Editing a minibinder against a Flavobacteriales HEXXH protein

The target was the HEXXH motif domain-containing protein from Flavobacteriales, possibly a single domain of it.

Target sequence: MEEQFIDISLARHALLFSDESCGIFTTVENKFNHFLEKRFLKFIKENDLEENYEELNAEEKKNLLRTPEVISKLLWQSNFDQNQLKVFFSYAIEMEGAKLKKKFDYAEYSDSSWTLDGSFFISHTGNDNFETFSTPYLADTKIPIDCFSVYNRMNEEHMPKEWLSTTYDYEEAESLTDNLTQIYNGFYPIVKCLIQKHVYALLLRKIPEKENLFTSGSDGEYVGRIVVCNGHTVEDSVIVDALVHEAIHGLLYMIDELNVWQPSREISSEIGRTVISPWSNNSITIRNLVQAIYVWYGLYHFWDKYGVQISETYRNDRLKLISKGFLLLDLNPYKGILNEKTFAELCLIKNGFA

Starting minibinder: RLKRISNDPAYEFLIEAAMIFFGGDGDGDYSGFEDDDEQRSDLIIRLRFIIEKFFPDDEILDELDDMSLDELKDLLDDLKYS

A model of the two together, with the target as the first chain:
Amino acid sequence: MEEQFIDISLARHALLFSDESCGIFTTVENKFNHFLEKRFLKFIKENDLEENYEELNAEEKKNLLRTPEVISKLLWQSNFDQNQLKVFFSYAIEMEGAKLKKKFDYAEYSDSSWTLDGSFFISHTGNDNFETFSTPYLADTKIPIDCFSVYNRMNEEHMPKEWLSTTYDYEEAESLTDNLTQIYNGFYPIVKCLIQKHVYALLLRKIPEKENLFTSGSDGEYVGRIVVCNGHTVEDSVIVDALVHEAIHGLLYMIDELNVWQPSREISSEIGRTVISPWSNNSITIRNLVQAIYVWYGLYHFWDKYGVQISETYRNDRLKLISKGFLLLDLNPYKGILNEKTFAELCLIKNGFA
Amino acid sequence: RLKRISNDPAYEFLIEAAMIFFGGDGDGDYSGFEDDDEQRSDLIIRLRFIIEKFFPDDEILDELDDMSLDELKDLLDDLKYS
């Protein structure tokens, strides 16, 4: 499919966290949403779902395309059977319409279920009766904080105890949600803009047998979804670093749908884990390296500009680690592998740390 | 070569749980693992569980204990993206 061009230099400028950055975040999201909307409307028309979709109001239609599970099925349509996709999108439209109307067409779904973004639980309580309740949102945003859905539980028979993830209880979830809201409210408007434009859902997992294993993650298959594991076990500075880290990945994943700027996963796999990260010291792929350069670059400018009021010690340690990594980085081995524009942009980023 | 299973929520869930710690496009430094041996041991256990559940007759089950951490991460990537 021919795709609309977006200049990759916008990522380098956006991640300076300067006055221009929020305009760039917004432009990238708008182009990404336009791309998604075109794919979705084509599918809706071809599968006789147009009438169901047009019953949604403007906000409901927007929320549908901010649901990472919906985005995933739109971007990876070829991986799924067409009848399965029709059932999935019919369900997604119905559930979005049911959230605030307290109506649900029960016929083809389980007696109780979570909405695809984890924001609402819908329970059938008897003959055409339904109960709904919502998960909290991040501060004044429309980003659901999913503490309770099945997407945060893993309880497979015979699973090692150390892997069992559970949902938080209501008191724990309230405490963690309040902490996240305080962190978010403390961000400067530019940082809030990054999160608002590139984060669509936060999944909060608890792994009680592995309390020392904090991590976060995002995934290009589920654009806009951040997963945080055991976030209750670490200081605010670590949560701040993780949120900004994963939000930057969200930006890069949206750009990746609008520009062929990275090696394909196939090419990266053929080359293998031949790069030693100058930041983590892990063996990583060339694709990991390209993204890591942008993420560490953005984190540098974030901590430099906005980190003192959060933690001066954590900030100074992060700036030192990031700067050292860029000084050690040698891009020359990858010149023939990366396209010329991408290579030039990575060099501009690295040279800023001279 | 093993390929991902589409449209299986349990498969997707188990793969995503492993990806958070060991995979994806991130270059993170948050994990509480003490060293590469601990990471390798944990990833072998996750991959064995996933592969026994979804690909129980695959010969790679006999190879997991001999694979390096990098090879195990490559296998996880195949199960996620292929």

All the structures and binding effects described here came from computation, and none was measured.

1. Predicted binding for R4Y+L14F seemed far weaker than for the starting design, the first incumbent. The binder's Arg4 had formed a salt bridge with the target's Glu221, and uncharged Tyr4 found no lasting partner. Phe14 lay against the target's Met159, as Leu14 had. The lost charge pair was a plausible cause, though the edits were not tested apart.

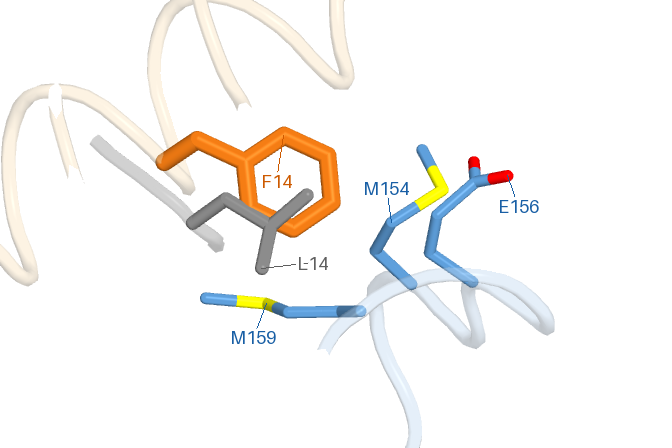
L14F beside Met154, Glu156 and Met159, with the old side chain in gray, the new one in orange and target residues in blue. Throughout, dashed lines are the polar contacts of just the one model drawn; some don't hold up in repeat predictions, and the text doesn't count them.

2. With L14T+D27W, modelled binding deteriorated sharply from the incumbent's, and the mutant could not be placed reliably. The binder's Asp27 had hydrogen-bonded to the target's Ser277, Ser280 and Trp296, a polar arrangement that a bulky indole would struggle to reproduce. Threonine also offered less greasy surface to the target's Met159. Either edit could have been responsible.

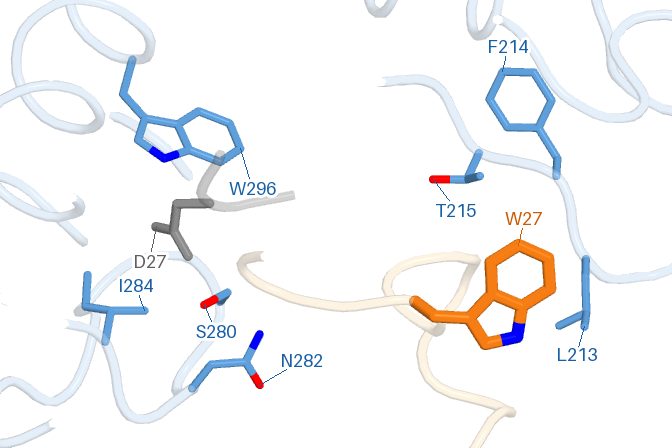
D27W laid onto the earlier design's pose, near the target's Phe214, Ser280, Asn282 and Trp296.

3. The E16D+D42E mutant was expected to bind more avidly than the incumbent, and replaced it. The binder's shorter Asp16 kept the salt bridges to the target's Arg205 and Arg225, despite lying near the like charge of Asp219. At binder position 42, aspartate had only grazed the target's Trp163 and Lys210, whereas glutamate paired with Lys210. The extra reach may have helped, but the credit belonged to the pair.

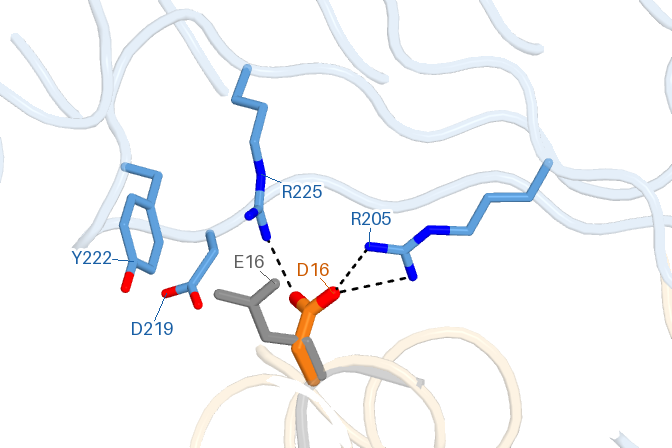
E16D among the target's Arg205, Asp219, Tyr222 and Arg225.

4. Under S6P+L14I, interaction with the target was predicted to be strongly disfavoured. The incumbent's Leu14 nestled against the target's Met154, Met159 and Trp163, while Ile14 retained only Met159. Pro6, like the serine before it, just brushed the target's Asn79. Branching close to the backbone may have suited the hydrophobic patch poorly, or proline may have constrained the binder's loop.

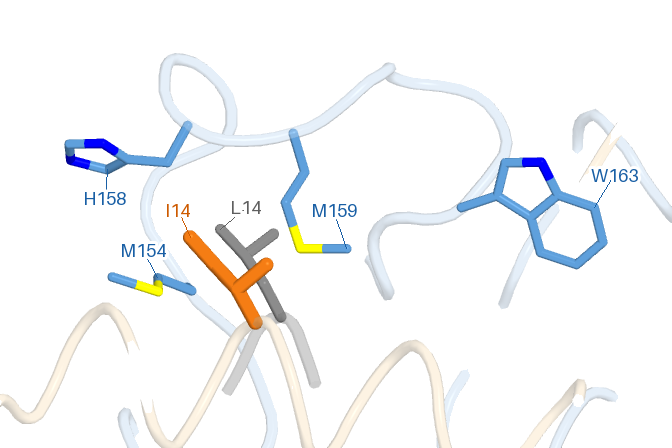
L14I with the target's Met154, His158, Met159 and Trp163.

5. The short version for Y30F: much worse predicted binding. The binder's Tyr30 had sat among the target's Phe214, Val238, Asp241 and Ala242, hydrogen-bonding to Asp241 and the backbone of Ala242. Phe30 left that site for Leu213 and Thr215. Since only a hydroxyl had been removed, its hydrogen bonds probably held the ring in place.

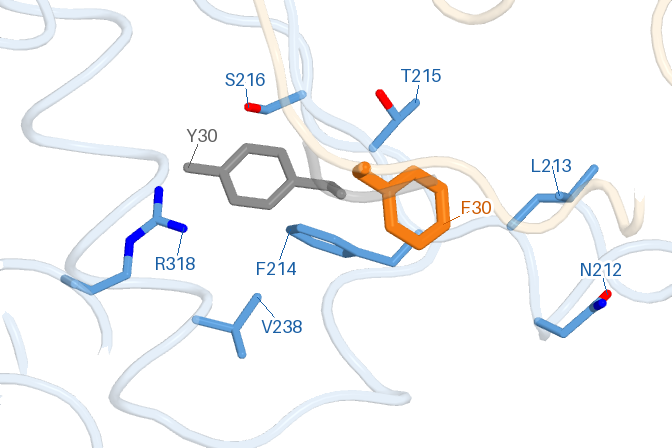
Y30F near the target's Leu213, Phe214, Thr215 and Val238.

6. For computed binding, K73D was very harmful, leaving no trustworthy placement on the target. The binder's Lys73 had rested against the target's Arg273, so an acid might have looked a better partner. However, the binder already carried Asp70, Asp74 and Asp77 nearby. Another aspartate may have overloaded that helix with negative charge while giving up lysine's long contact surface.

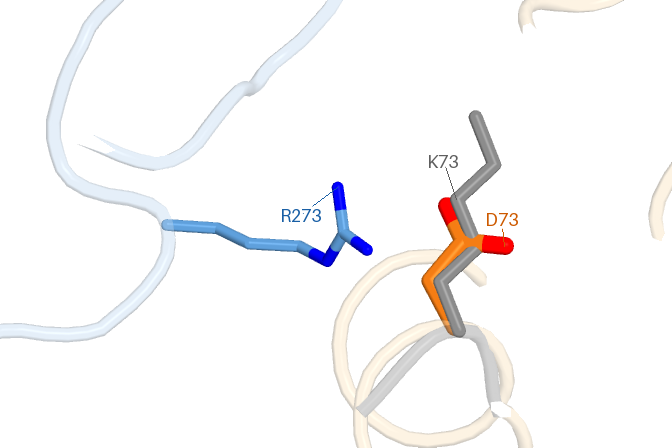
K73D laid onto the earlier design's pose, beside the target's Arg273.

7. Binding strength for I20T seemed far below the incumbent's in the prediction. The binder's Ile20 had covered the target's Gly217 and Val227. Thr20 traded those contacts for a hydrogen bond to the target's Arg205. That bond apparently could not make up for the loss of a well-fitted hydrophobic side chain against the target's strands.

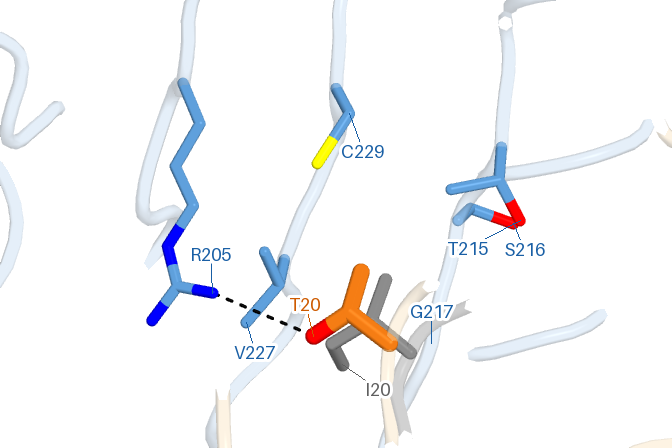
I20T near the target's Arg205, Thr215, Gly217 and Val227.

8. With F13S+D29I, predicted binding fell steeply. The binder's Phe13 had leaned on the target's Arg153 and Met154, but Ser13 scarcely reached Arg153. Ile29 exchanged aspartate's salt bridge to the target's Arg318 for contact with Ser216 and His245. The binder's Asp16 also lost its pairing with Arg205, so several losses could have contributed.

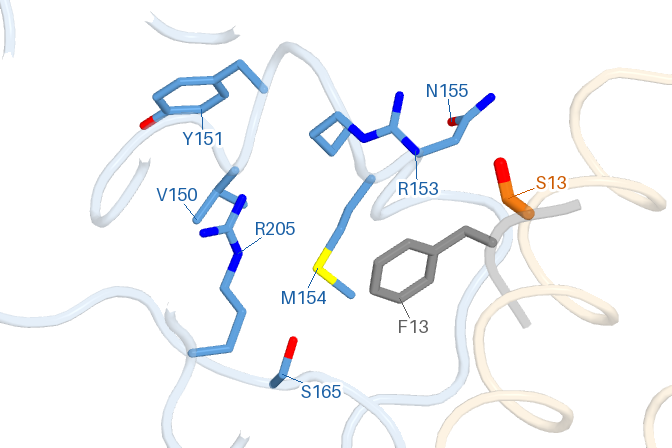
F13S with the target's Tyr151, Arg153, Met154 and Arg205.

9. The K53L mutant was expected to bind far less avidly than the incumbent, and its position on the target was uncertain. The binder's Lys53 had formed a salt bridge with the target's Glu156. Leucine could offer neither a charge nor a hydrogen bond, which suggested that this position needed a polar tip.

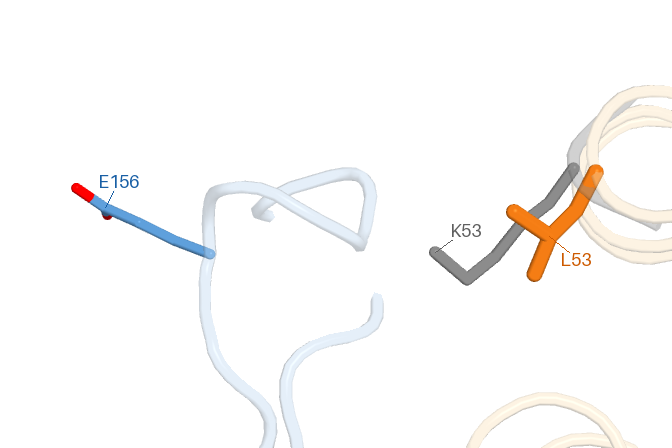
K53L and the target's Glu156.

10. Under F13S alone, the modelled interaction was heavily disfavoured. The binder's Ser13 gave up the ring's contacts with the target's Arg153 and Met154 and made only glancing ones with Asn155 and Met159. Serine was presumably too small to cover this surface. The edit was thus damaging even without D29I, whose own effect remained unknown.

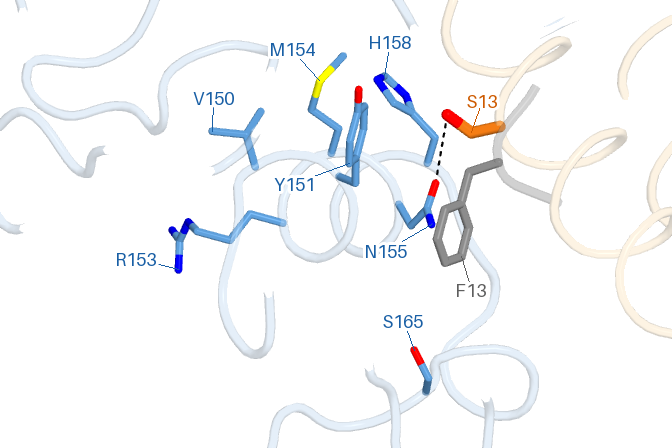
F13S near the target's Arg153, Met154, Asn155 and His158.

11. In short, S6W+D16E gave much worse predicted binding. The binder shifted on the target, with Trp6 meeting the target's Trp76. Glu16 touched the target's Met154 and hydrogen-bonded to Ser165, abandoning Arg205 and Arg225, and the binder's Phe13, Leu14 and Ile20 each lost packing. Glutamate had reached both arginines in the starting design, so its length alone was an unlikely explanation. The bulky tryptophan may have encouraged the shift.

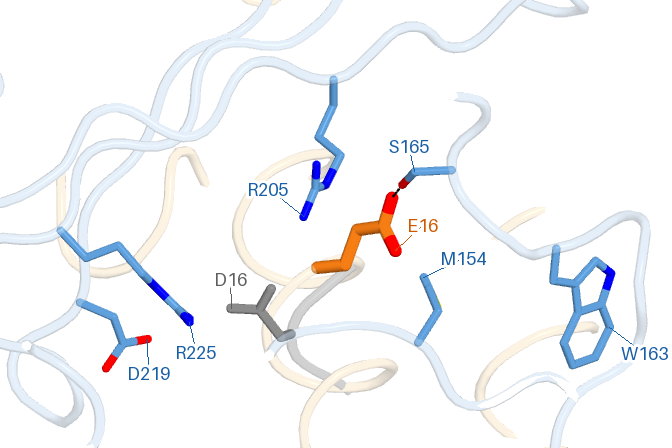
D16E with the target's Met154, Ser165, Arg205 and Arg225.

12. For modelled binding, D27N+D70F was harmful. The binder's Asn27 lost aspartate's hydrogen bonds to the target's Ser277, Ser280 and Trp296, and only skimmed the area around Ser216 and Glu246. Phe70 lay against the target's Arg273 instead of bonding to Ser283. The binder's Gly24, Asp25 and Tyr30 also lost polar contacts, hinting that Asp27's charge helped organise the loop, although D70F could have shared the blame.

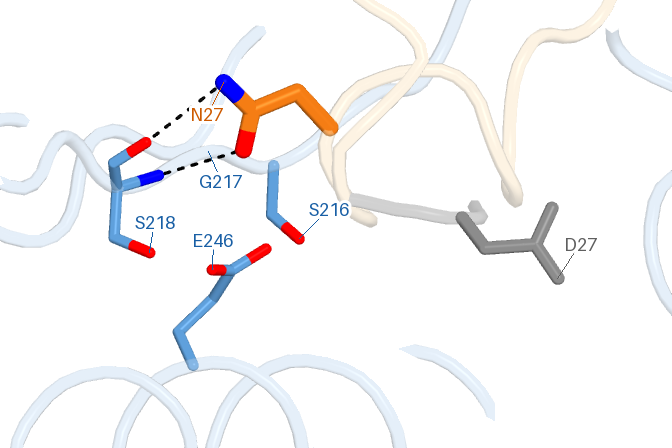
D27N with the old binder laid onto the new pose, near the target's Ser216, Gly217, Ser218 and Glu246.

13. Predicted binding for S6Y seemed stronger than for the incumbent, and the edit was carried forward. The binder's Ser6 had hardly engaged the target's Asn79, whereas Tyr6 settled against both Asn79 and Phe80. The ring probably made use of surface that serine could not reach. Elsewhere, the binder's Glu42 gained contact with the target's Trp163, and Asp25 switched a hydrogen bond from Tyr253 to Gln291.

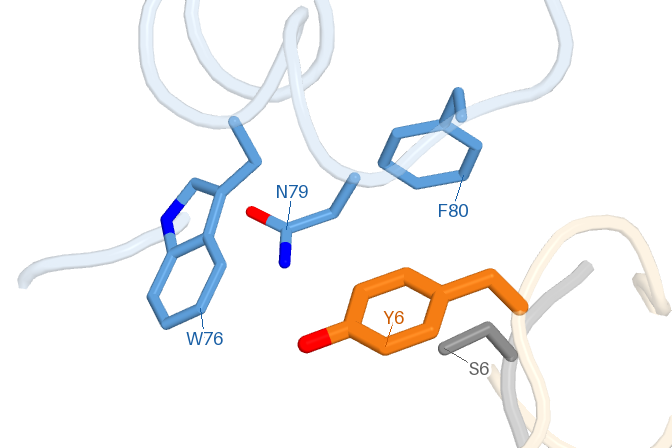
S6Y beside the target's Trp76, Asn79 and Phe80.

14. With I20Y, computed binding deteriorated badly, and no dependable arrangement of the complex emerged. Tyrosine was probably too large for the space the binder's Ile20 had occupied over the target's Gly217 and Val227. Together with the threonine mutant, this suggested a site particular about both size and hydrophobicity.

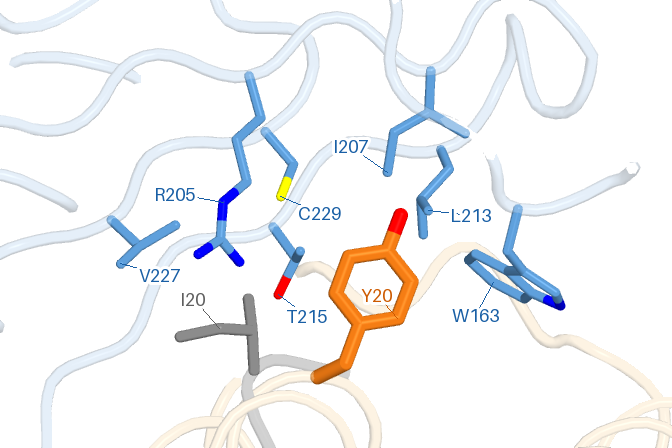
I20Y among the target's Arg205, Ile207, Thr215, Val227 and Cys229.

15. The R46Y+F49H mutant was expected to bind more avidly, and became the incumbent. The binder's Arg46 had contacted the target's Trp163, and Tyr46 covered Pro160 as well. His49 preserved phenylalanine's contacts with the target's His158, Met159 and Pro160 while adding a hydrogen bond to the His158 backbone. The binder's Lys53 also gained a hydrogen bond to His158. Rings with polar groups seemed to suit this loop, though neither edit was isolated.

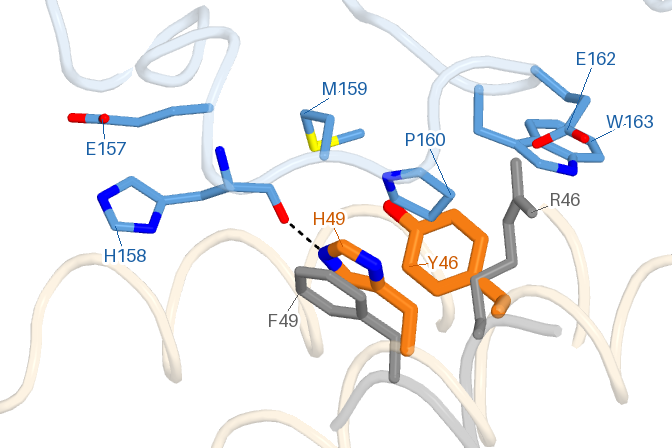
R46Y and F49H against the target's His158, Met159, Pro160 and Trp163.

16. Under D25M+K53Y, the interaction was predicted to be disfavoured. The binder's Asp25 had paired with the target's Arg265, hydrogen-bonded to Tyr253 and touched Gln291, but Met25 merely grazed Gly217. The binder's Asp27 left Ser277 and met the target's His245 and His249. Tyr53 kept lysine's packing and hydrogen bond with the target's His158, making the loss of Asp25 the likelier, though unproven, cause.

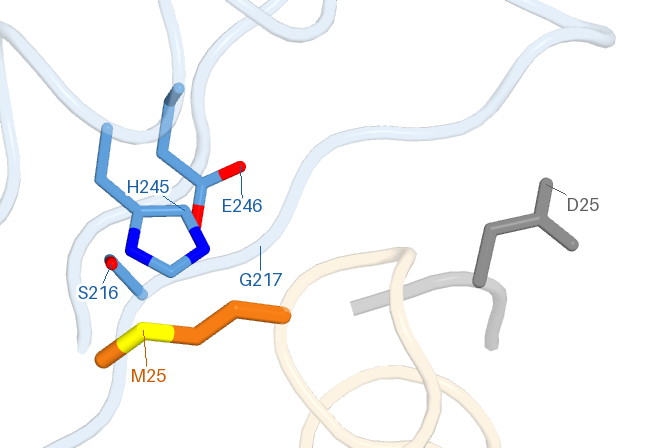
D25M with the old binder laid onto the new pose, near the target's Ser216, Gly217, His245 and Glu246.

17. The short version for A10D: likely no real change in predicted binding, so the incumbent stayed. The binder's Ala10 had touched the target's His158, and Asp10 kept that contact while adding a hydrogen bond. The cost of pulling a carboxylate away from water may have cancelled the benefit.

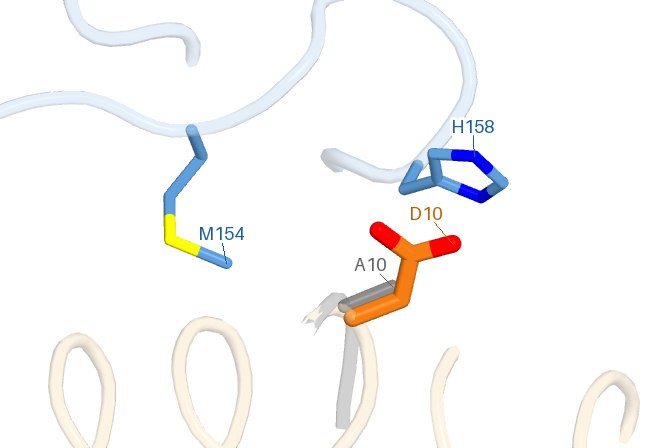
A10D beside the target's Met154 and His158.

The best design overall came from mutant 15. It carried S6Y+E16D+D42E+R46Y+F49H and was predicted to bind far better than the starting design, with a confidently modelled interface.

Final sequence: RLKRIYNDPAYEFLIDAAMIFFGGDGDGDYSGFEDDDEQRSELIIYLRHIIEKFFPDDEILDELDDMSLDELKDLLDDLKYS

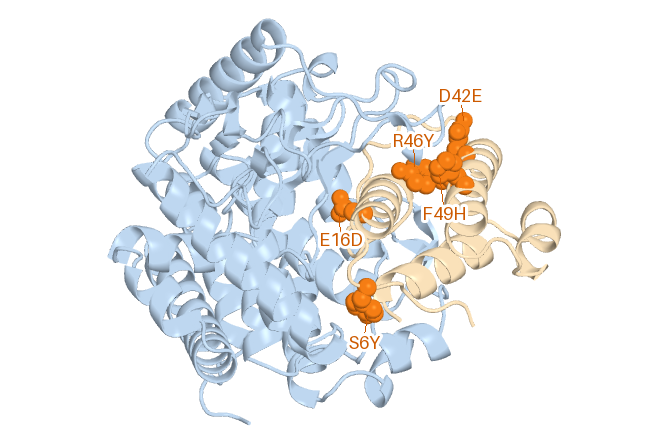
The final complex, with the target in pale blue, the binder in pale orange and side chains that differ from the start as orange spheres.

The predictions favoured a binder with well-fitted hydrophobic residues on its first helix: Phe13 against the target's Arg153 and Met154, and Ile20 over Gly217 and Val227. Leu14 on the target's Met159 also looked worth keeping, though it was only ever changed alongside other edits. Tyrosine was preferred at binder position 6, beside the target's Asn79 and Phe80, and at 30, where its hydroxyl appeared to anchor it to Asp241 and Ala242. Tyr46 and His49 together suited the target's loop from His158 to Trp163.

The favoured polar contacts came largely from acids. The binder's Asp16 faced the target's Arg205 and Arg225, Asp25 faced Arg265, Asp29 faced Arg318 and Glu42 faced Lys210, while Asp27 bonded to Ser277, Ser280 and Trp296. The evidence for these, and for the binder's Arg4 opposite Glu221, came from paired edits. Single edits supported keeping lysine at binder positions 53 and 73.

The predictions argued against shrinking Phe13, making Ile20 polar or bulky, removing Tyr30's hydroxyl, making position 53 purely hydrophobic or putting an acid at 73. More tentatively, they argued against neutralising the acids in the binder's central loop. An added hydrogen bond did not by itself ensure better predicted binding, and the successful mutants added contacts while leaving the main anchors in place.